How does a protein grip a surface where grease and charge lie side by side? That is the problem posed by our target, a PepSY domain-containing protein from Methanothrix. The strands and loops of this site mix hydrophobic side chains with mostly acidic charged ones, and a binder has to cover the former without stranding the latter away from water or a partner.

Here is the target: MDAKGAAMAAKKYFQDTKSIIKFIFETISVKRDGDNWEVICLVQDLFEDAGKEFKVIVDSEGAILDVERLSQIPC

And here is our starting nanobody: QVQLVESGGGLVQAGGSLRLSCAASGRTDGILVMGWYRQAPGKQRELVAAILNSGSTAYGDFVKGRFTISRGNAKNTVYLQMNSLSVEDTAVYYCAAQVRQPHPYSLAGFWYKVYWGQGTQVTVSS

Here is the predicted structure of the unmutated complex.
């Protein structure tokens, strides 16, 4: 798995867990974390002012090991 | 900033059609997505339709193929064609645009701010 694959796995996690509508997904950074990948991303629902930033840990097989909310961007 | 002007609302009988328009003006070069939300009295706002710069579209589940969002020749105007209207579609319809802007507290350095129009009333009589 490469950095692009890790970012897409993180995006897919949010696609699968959100109940209704499309969202904006922006990759901020992707780096190796041992055998895993750390993805930092911005997730913001369409037509919502509040964005959220997350740290997502992805293993070498594309499985999501951890998701941590880092902050909520104020309007 | 961005200003949005809706038009095309009104009174229509059930089974009828309406076409809404929304024109964006101001600093429109950062618009990522435009679309429509609606709110009926006593209900939460709900997504009707969105169209991204890419041309990709999204619709609320209740639309069920009855409505179509499209973009005019200039990227700054969107249309909502509403067919097979029912009483449940009665609401104020708001145009929205979501625009990439700098944000000093974002790790990305930017975010997507939402601008709303004043809304246009759609009333469907039985």
């Amino acid at each position: 798995m490469d950095a692009k694959g890790a970012a897409m796995a993180a995006k897919k996690y949010f696609q699968d867990t959100k109940s209704i509508i499309k969202f904006i997904f922006e990759t901020i950074s992707v780096k190796r974390d041992g055998d895993n990948w750390e993805v930092i991303c911005l997730v913001q629902d369409l037509f919502e002012d509040a964005g959220k930033e997350f740290k997502v840990i992805v293993d070498s097989e594309g499985a999501i090991l951890d998701v941590e909310r880092l902050s909520q961007i104020p309007c | 900033q961005v200003q949005l002007v809706e038009s095309g609302g009104g009174l229509v009988q059930a089974g009828g059609s309406l076409r809404l328009s929304c024109a964006a003006s101001g600093r429109t070069d950062g618009i990522l997505v435009m679309g429509w939300y609606r709110q009926a009295p006593g209900k939460q706002r709900e997504l009707v339709a969105a169209i991204l710069n890419s041309g990709s579209t999204a619709y609320g589940d209740f639309v069920k193929g009855r409505f179509t969002i499209s973009r005019g020749n200039a990227k700054n105007t969107v249309y909502l064609q509403m067919n097979s209207l029912s009483v449940e579609d009665t609401a104020v319809y708001y145009c929205a645009a979501q625009v990439r802007q700098p944000h000093p507290y974002s790790l990305a350095g930017f975010w997507y701010k939402v601008y709303w129009g004043q809304g246009t009333q759609v009333t469907v009589s039985s």

Numbering runs sequentially along each chain, not by an antibody scheme. Every structure and outcome reflects how a prediction model sees the interface, and none comes from an experiment. We compare each mutant with the template, meaning the best design so far.

## Mutant 1: Y112K

Y112K, in CDR3, is predicted to diminish binding. The tyrosine lies against target I24 and E26, hydrogen-bonds to E26, and bonds to target Q44 through its backbone. With lysine, the model cannot place the nanobody reliably. A positive charge near an acid apparently does not replace what tyrosine provides.

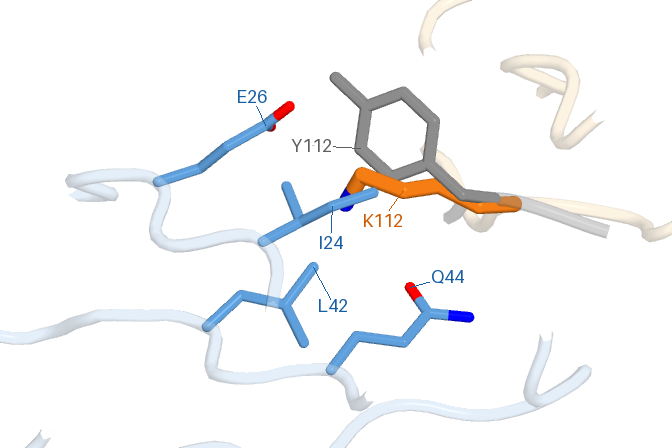
Y112K near target I24, E26, L42 and Q44, with the old side chain gray, the new one orange and target residues blue. Throughout, dashed lines are the polar contacts of just the one model drawn; the discussion ignores those that don't recur across predictions.

## Mutant 2: A58E

With A58E, in CDR2, computed binding goes up. Alanine simply rests against target K22. Glutamate keeps that contact and adds a salt bridge, which probably outweighs the loss of packing by binder Q98 on target L46 and binder W116 on target F47. We carry A58E forward.

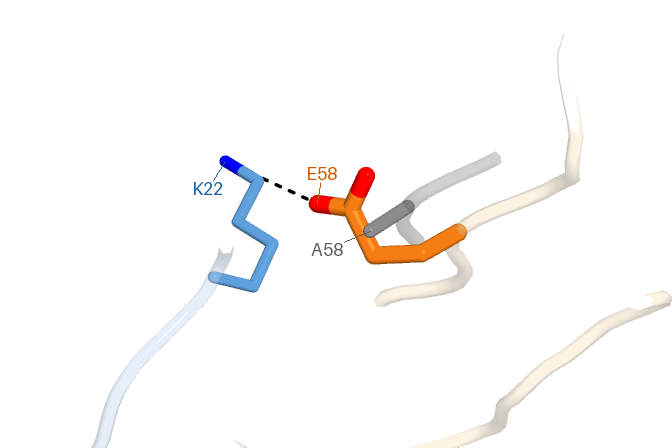
A58E beside target K22.

## Mutant 3: L107I

The CDR3 edit L107I is superior by the score. In the template, leucine touches target E53 and bonds to it through the backbone. Isoleucine does both and also reaches target I28 and L70, so its earlier branch seems to suit these hydrophobic strand residues. Although binder H103 and S106 lose hydrogen bonds, L107I joins the template.

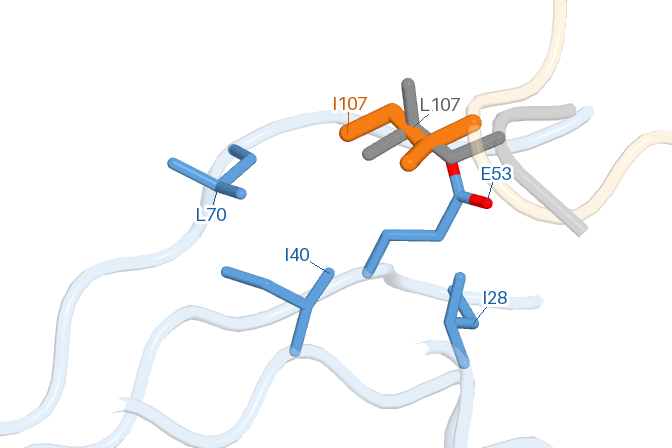
L107I among target I28, I40, E53 and L70.

## Mutant 4: V114K

Computed binding goes down sharply with V114K, in CDR3. Valine sits against target loop residues F47, E48 and D49, with a backbone hydrogen bond to D49. Lysine bonds to the F47 backbone instead, loses E48 and forms no salt bridge. Acidic as this loop is, it appears to prefer a compact nonpolar neighbor here.

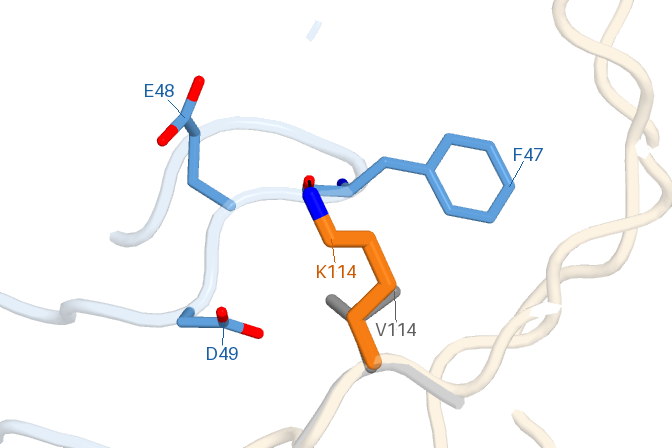
V114K beside target F47, E48 and D49.

## Mutant 5: Y112H

Y112H is far inferior by the score. The template's tyrosine spans target I24, E26 and L42, whereas histidine yields no trustworthy arrangement of the complex. Aromaticity alone seems insufficient, and tyrosine's reach and hydroxyl may both matter.

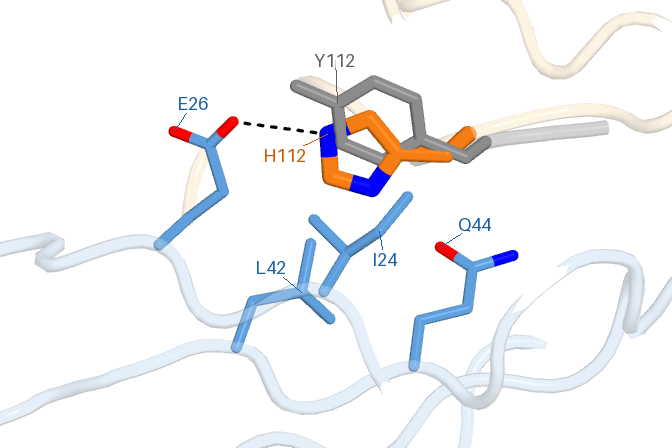
Y112H with target I24, E26, L42 and Q44.

## Mutant 6: H103N

H103N, in CDR3, leaves computed binding essentially unchanged. Histidine leans on target I73, while asparagine only grazes it, suggesting that this contact contributes little. The template stays as it is.

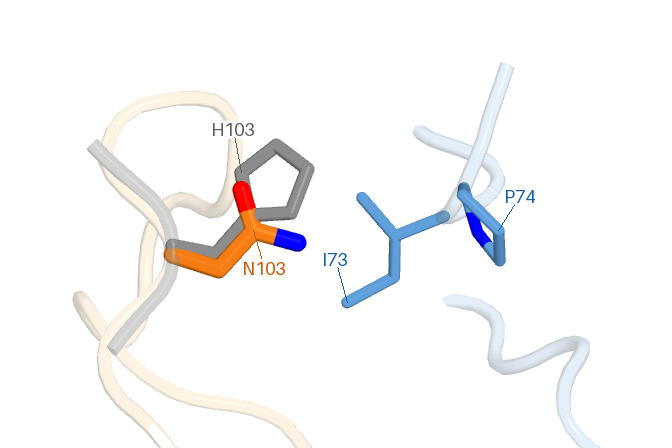
H103N near target I73 and P74.

## Mutant 7: Q98K

Q98K, in CDR3, is predicted to diminish binding greatly. Glutamine contacts target I24 and F47 and hydrogen-bonds to the backbone of target F47 and E48. The lysine mutant has no dependable docking position. An amide can both donate and accept hydrogen bonds, while lysine only donates and is costly to bury, which may explain the drop.

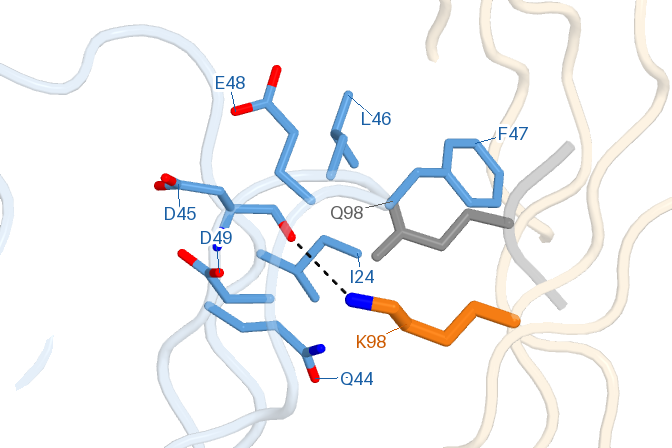
Q98K with target I24 and the stretch from Q44 to D49.

## Mutant 8: I107R

With I107R, computed binding goes down. Arginine retains the contacts with target I28, E53 and L70 and even adds a salt bridge to E53. But binder A108 loses its backbone bond to E53, and binder S106 and F110 lose packing. The new charge pair seemingly does not repay the disturbance to its neighbors.

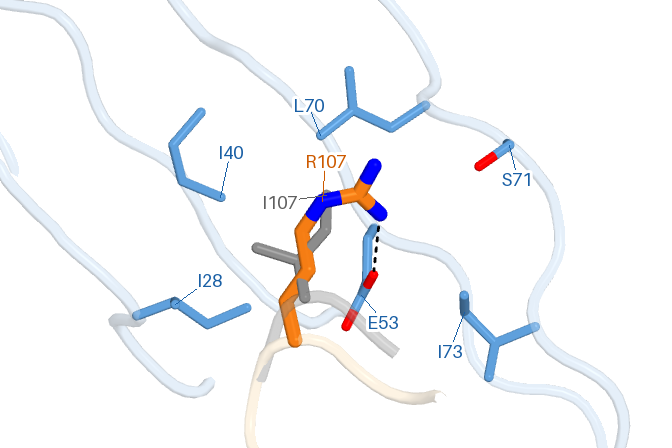
I107R among target I28, I40, E53, L70, S71 and I73.

## Mutant 9: S106K

By the score, the CDR3 edit S106K is greatly inferior. Serine nestles against target I73, and with lysine the model finds no convincing fit. The long side chain may lack room, though we have no reliable contacts to confirm that.

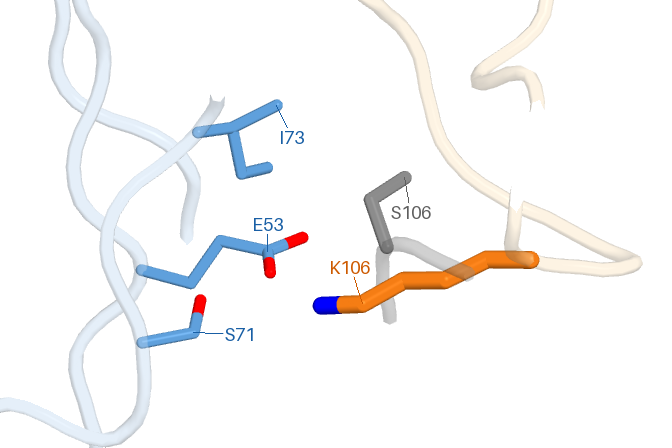
S106K laid onto the template's pose, near target E53, S71 and I73.

## Mutant 10: Y112N

Y112N is predicted to diminish binding. Asparagine hydrogen-bonds to target E26 and Q44, but gives up tyrosine's packing on target I24 and L42. Binder L32 also lets go of I24. Hydrogen bonds alone apparently cannot stand in for the broad ring's hydrophobic cover.

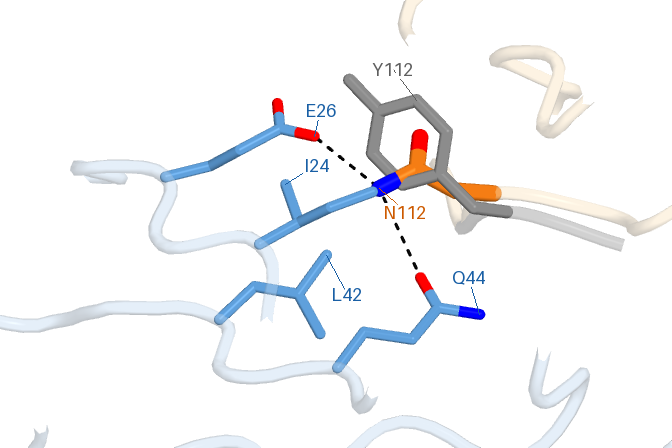
Y112N with target I24, E26, L42 and Q44.

## Mutant 11: F110V

F110V, in CDR3, comes out inferior by the score. Phenylalanine covers target E26 and L42, which the shorter valine scarcely reaches. That lost packing probably outweighs the gains elsewhere, including a salt bridge from binder R100 to target E26.

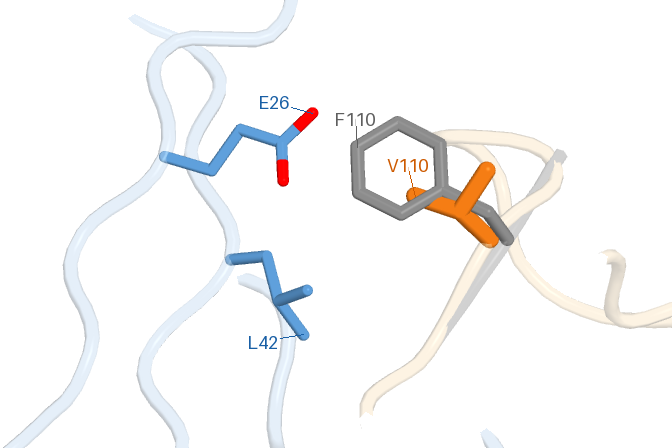
F110V beside target E26 and L42.

## Mutant 12: L52F

L52F, in CDR2, is predicted to boost binding. Leucine has no consistent contact with the target, and phenylalanine only brushes target I24 and L46. Nearby, however, binder L47 and A50 now meet target L46, and L47 also reaches target K22. The benefit may therefore be indirect, with the ring settling its neighbors. We keep L52F.

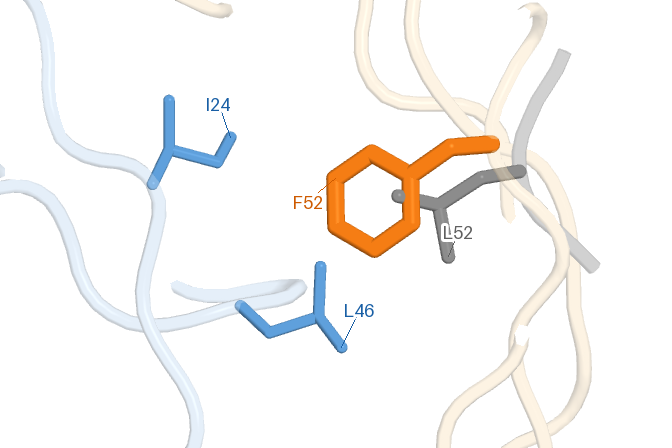
L52F near target I24 and L46.

## Mutant 13: H103A

Computed binding goes up with H103A. Alanine surrenders most of histidine's contact with target I73. Meanwhile, binder F110 takes over target I28 from binder I107, binder W111 gains target A50, and some packing around CDR2 recedes. Perhaps CDR3 settles differently, but since asparagine also loosens the I73 contact without benefit, the local contacts do not explain the gain. H103A enters the template.

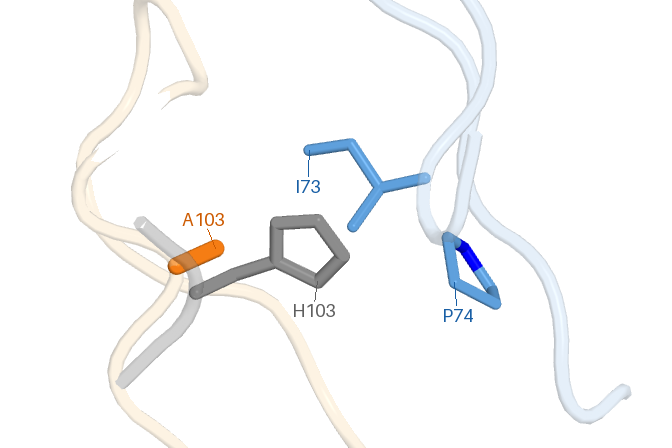
H103A near target I73 and P74.

## Mutant 14: A108L

The CDR3 edit A108L is inferior by the score. Alanine touches target I28 and bonds to target E53 through its backbone. Leucine keeps both and adds target E26 and L42, but binder F110 loses its hold on E26, I28 and L42. The two side chains seem to compete for one patch.

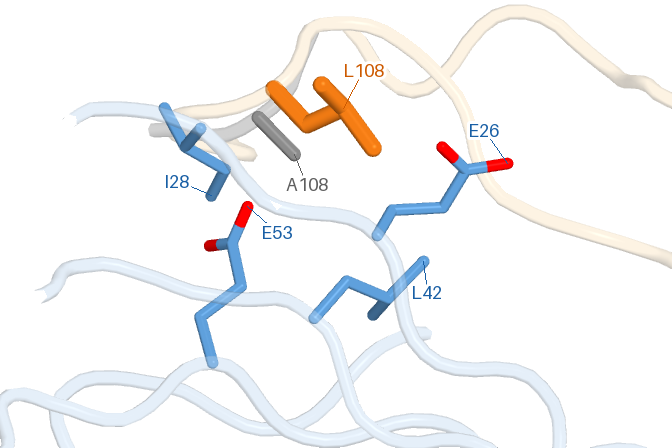
A108L among target E26, I28, L42 and E53.

## Mutant 15: A108F

With A108F, computed binding goes down steeply. The ring contacts target I28, I40 and E53, but alanine's backbone bond to E53 disappears, and binder F110 comes off target L42. Alongside the leucine result, this suggests that the penalty here grows with bulk.

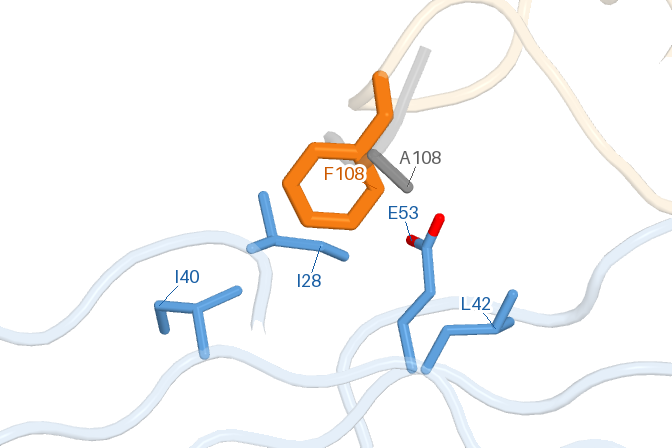
A108F among target I28, I40, L42 and E53.

## Mutant 16: A50L

A50L, in the binder's CDR2, is about level by the score. Both side chains touch target F47. Binder F52 and Y112 gain packing while binder V33 and L47 lose some, plausibly an even trade. The template keeps alanine.

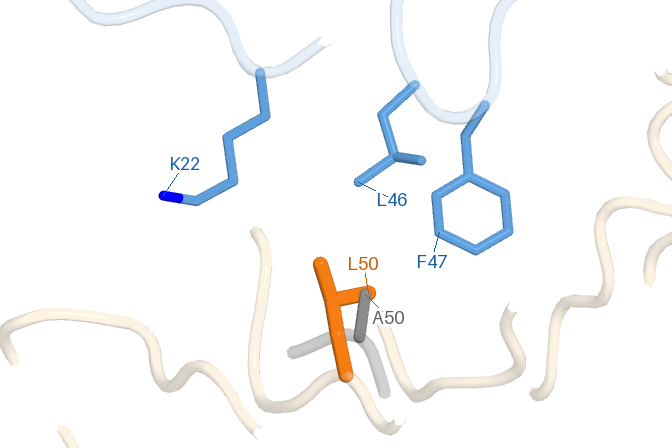
A50L near target K22, L46 and F47.

## The resulting design

The best design overall is mutant 13, which carries L52F+A58E+H103A+L107I. It is far superior to the start by the score, and its interface is predicted with confidence.

Its sequence is: QVQLVESGGGLVQAGGSLRLSCAASGRTDGILVMGWYRQAPGKQRELVAAIFNSGSTEYGDFVKGRFTISRGNAKNTVYLQMNSLSVEDTAVYYCAAQVRQPAPYSIAGFWYKVYWGQGTQVTVSS

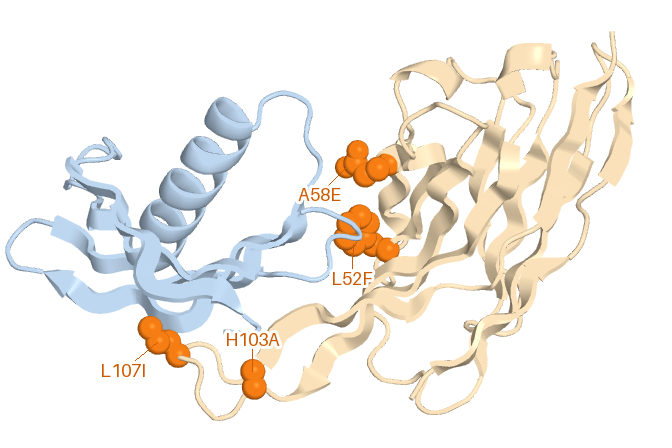
The whole final complex, with the target pale blue, the binder pale orange and side chains that differ from the start as orange spheres.

## What this target wants

The predictions favor a largely hydrophobic cradle for target F47, formed by binder V33, Y37, L47, A50, A96, V114 and W116, though most of these are untested. In CDR3 they favor glutamine at 98 to bond with the target loop's backbone, valine at 114, phenylalanine at 110, and tyrosine at 112 for both packing and hydrogen bonding. Isoleucine at 107 and alanine at 108 hold target E53 through their backbones. Around this core, they favor an acid at binder position 58 facing target K22, an aromatic ring at 52 and a small side chain at 103.

What they disfavor is bulk at binder position 108, shrinking the rings at 110 or 112, and adding positive charge merely because the site is acidic. Lysine at 98, 106, 112 or 114 and arginine at 107 all lower computed binding, so at these positions fit and existing hydrogen bonds appear to count for more than opposite charge.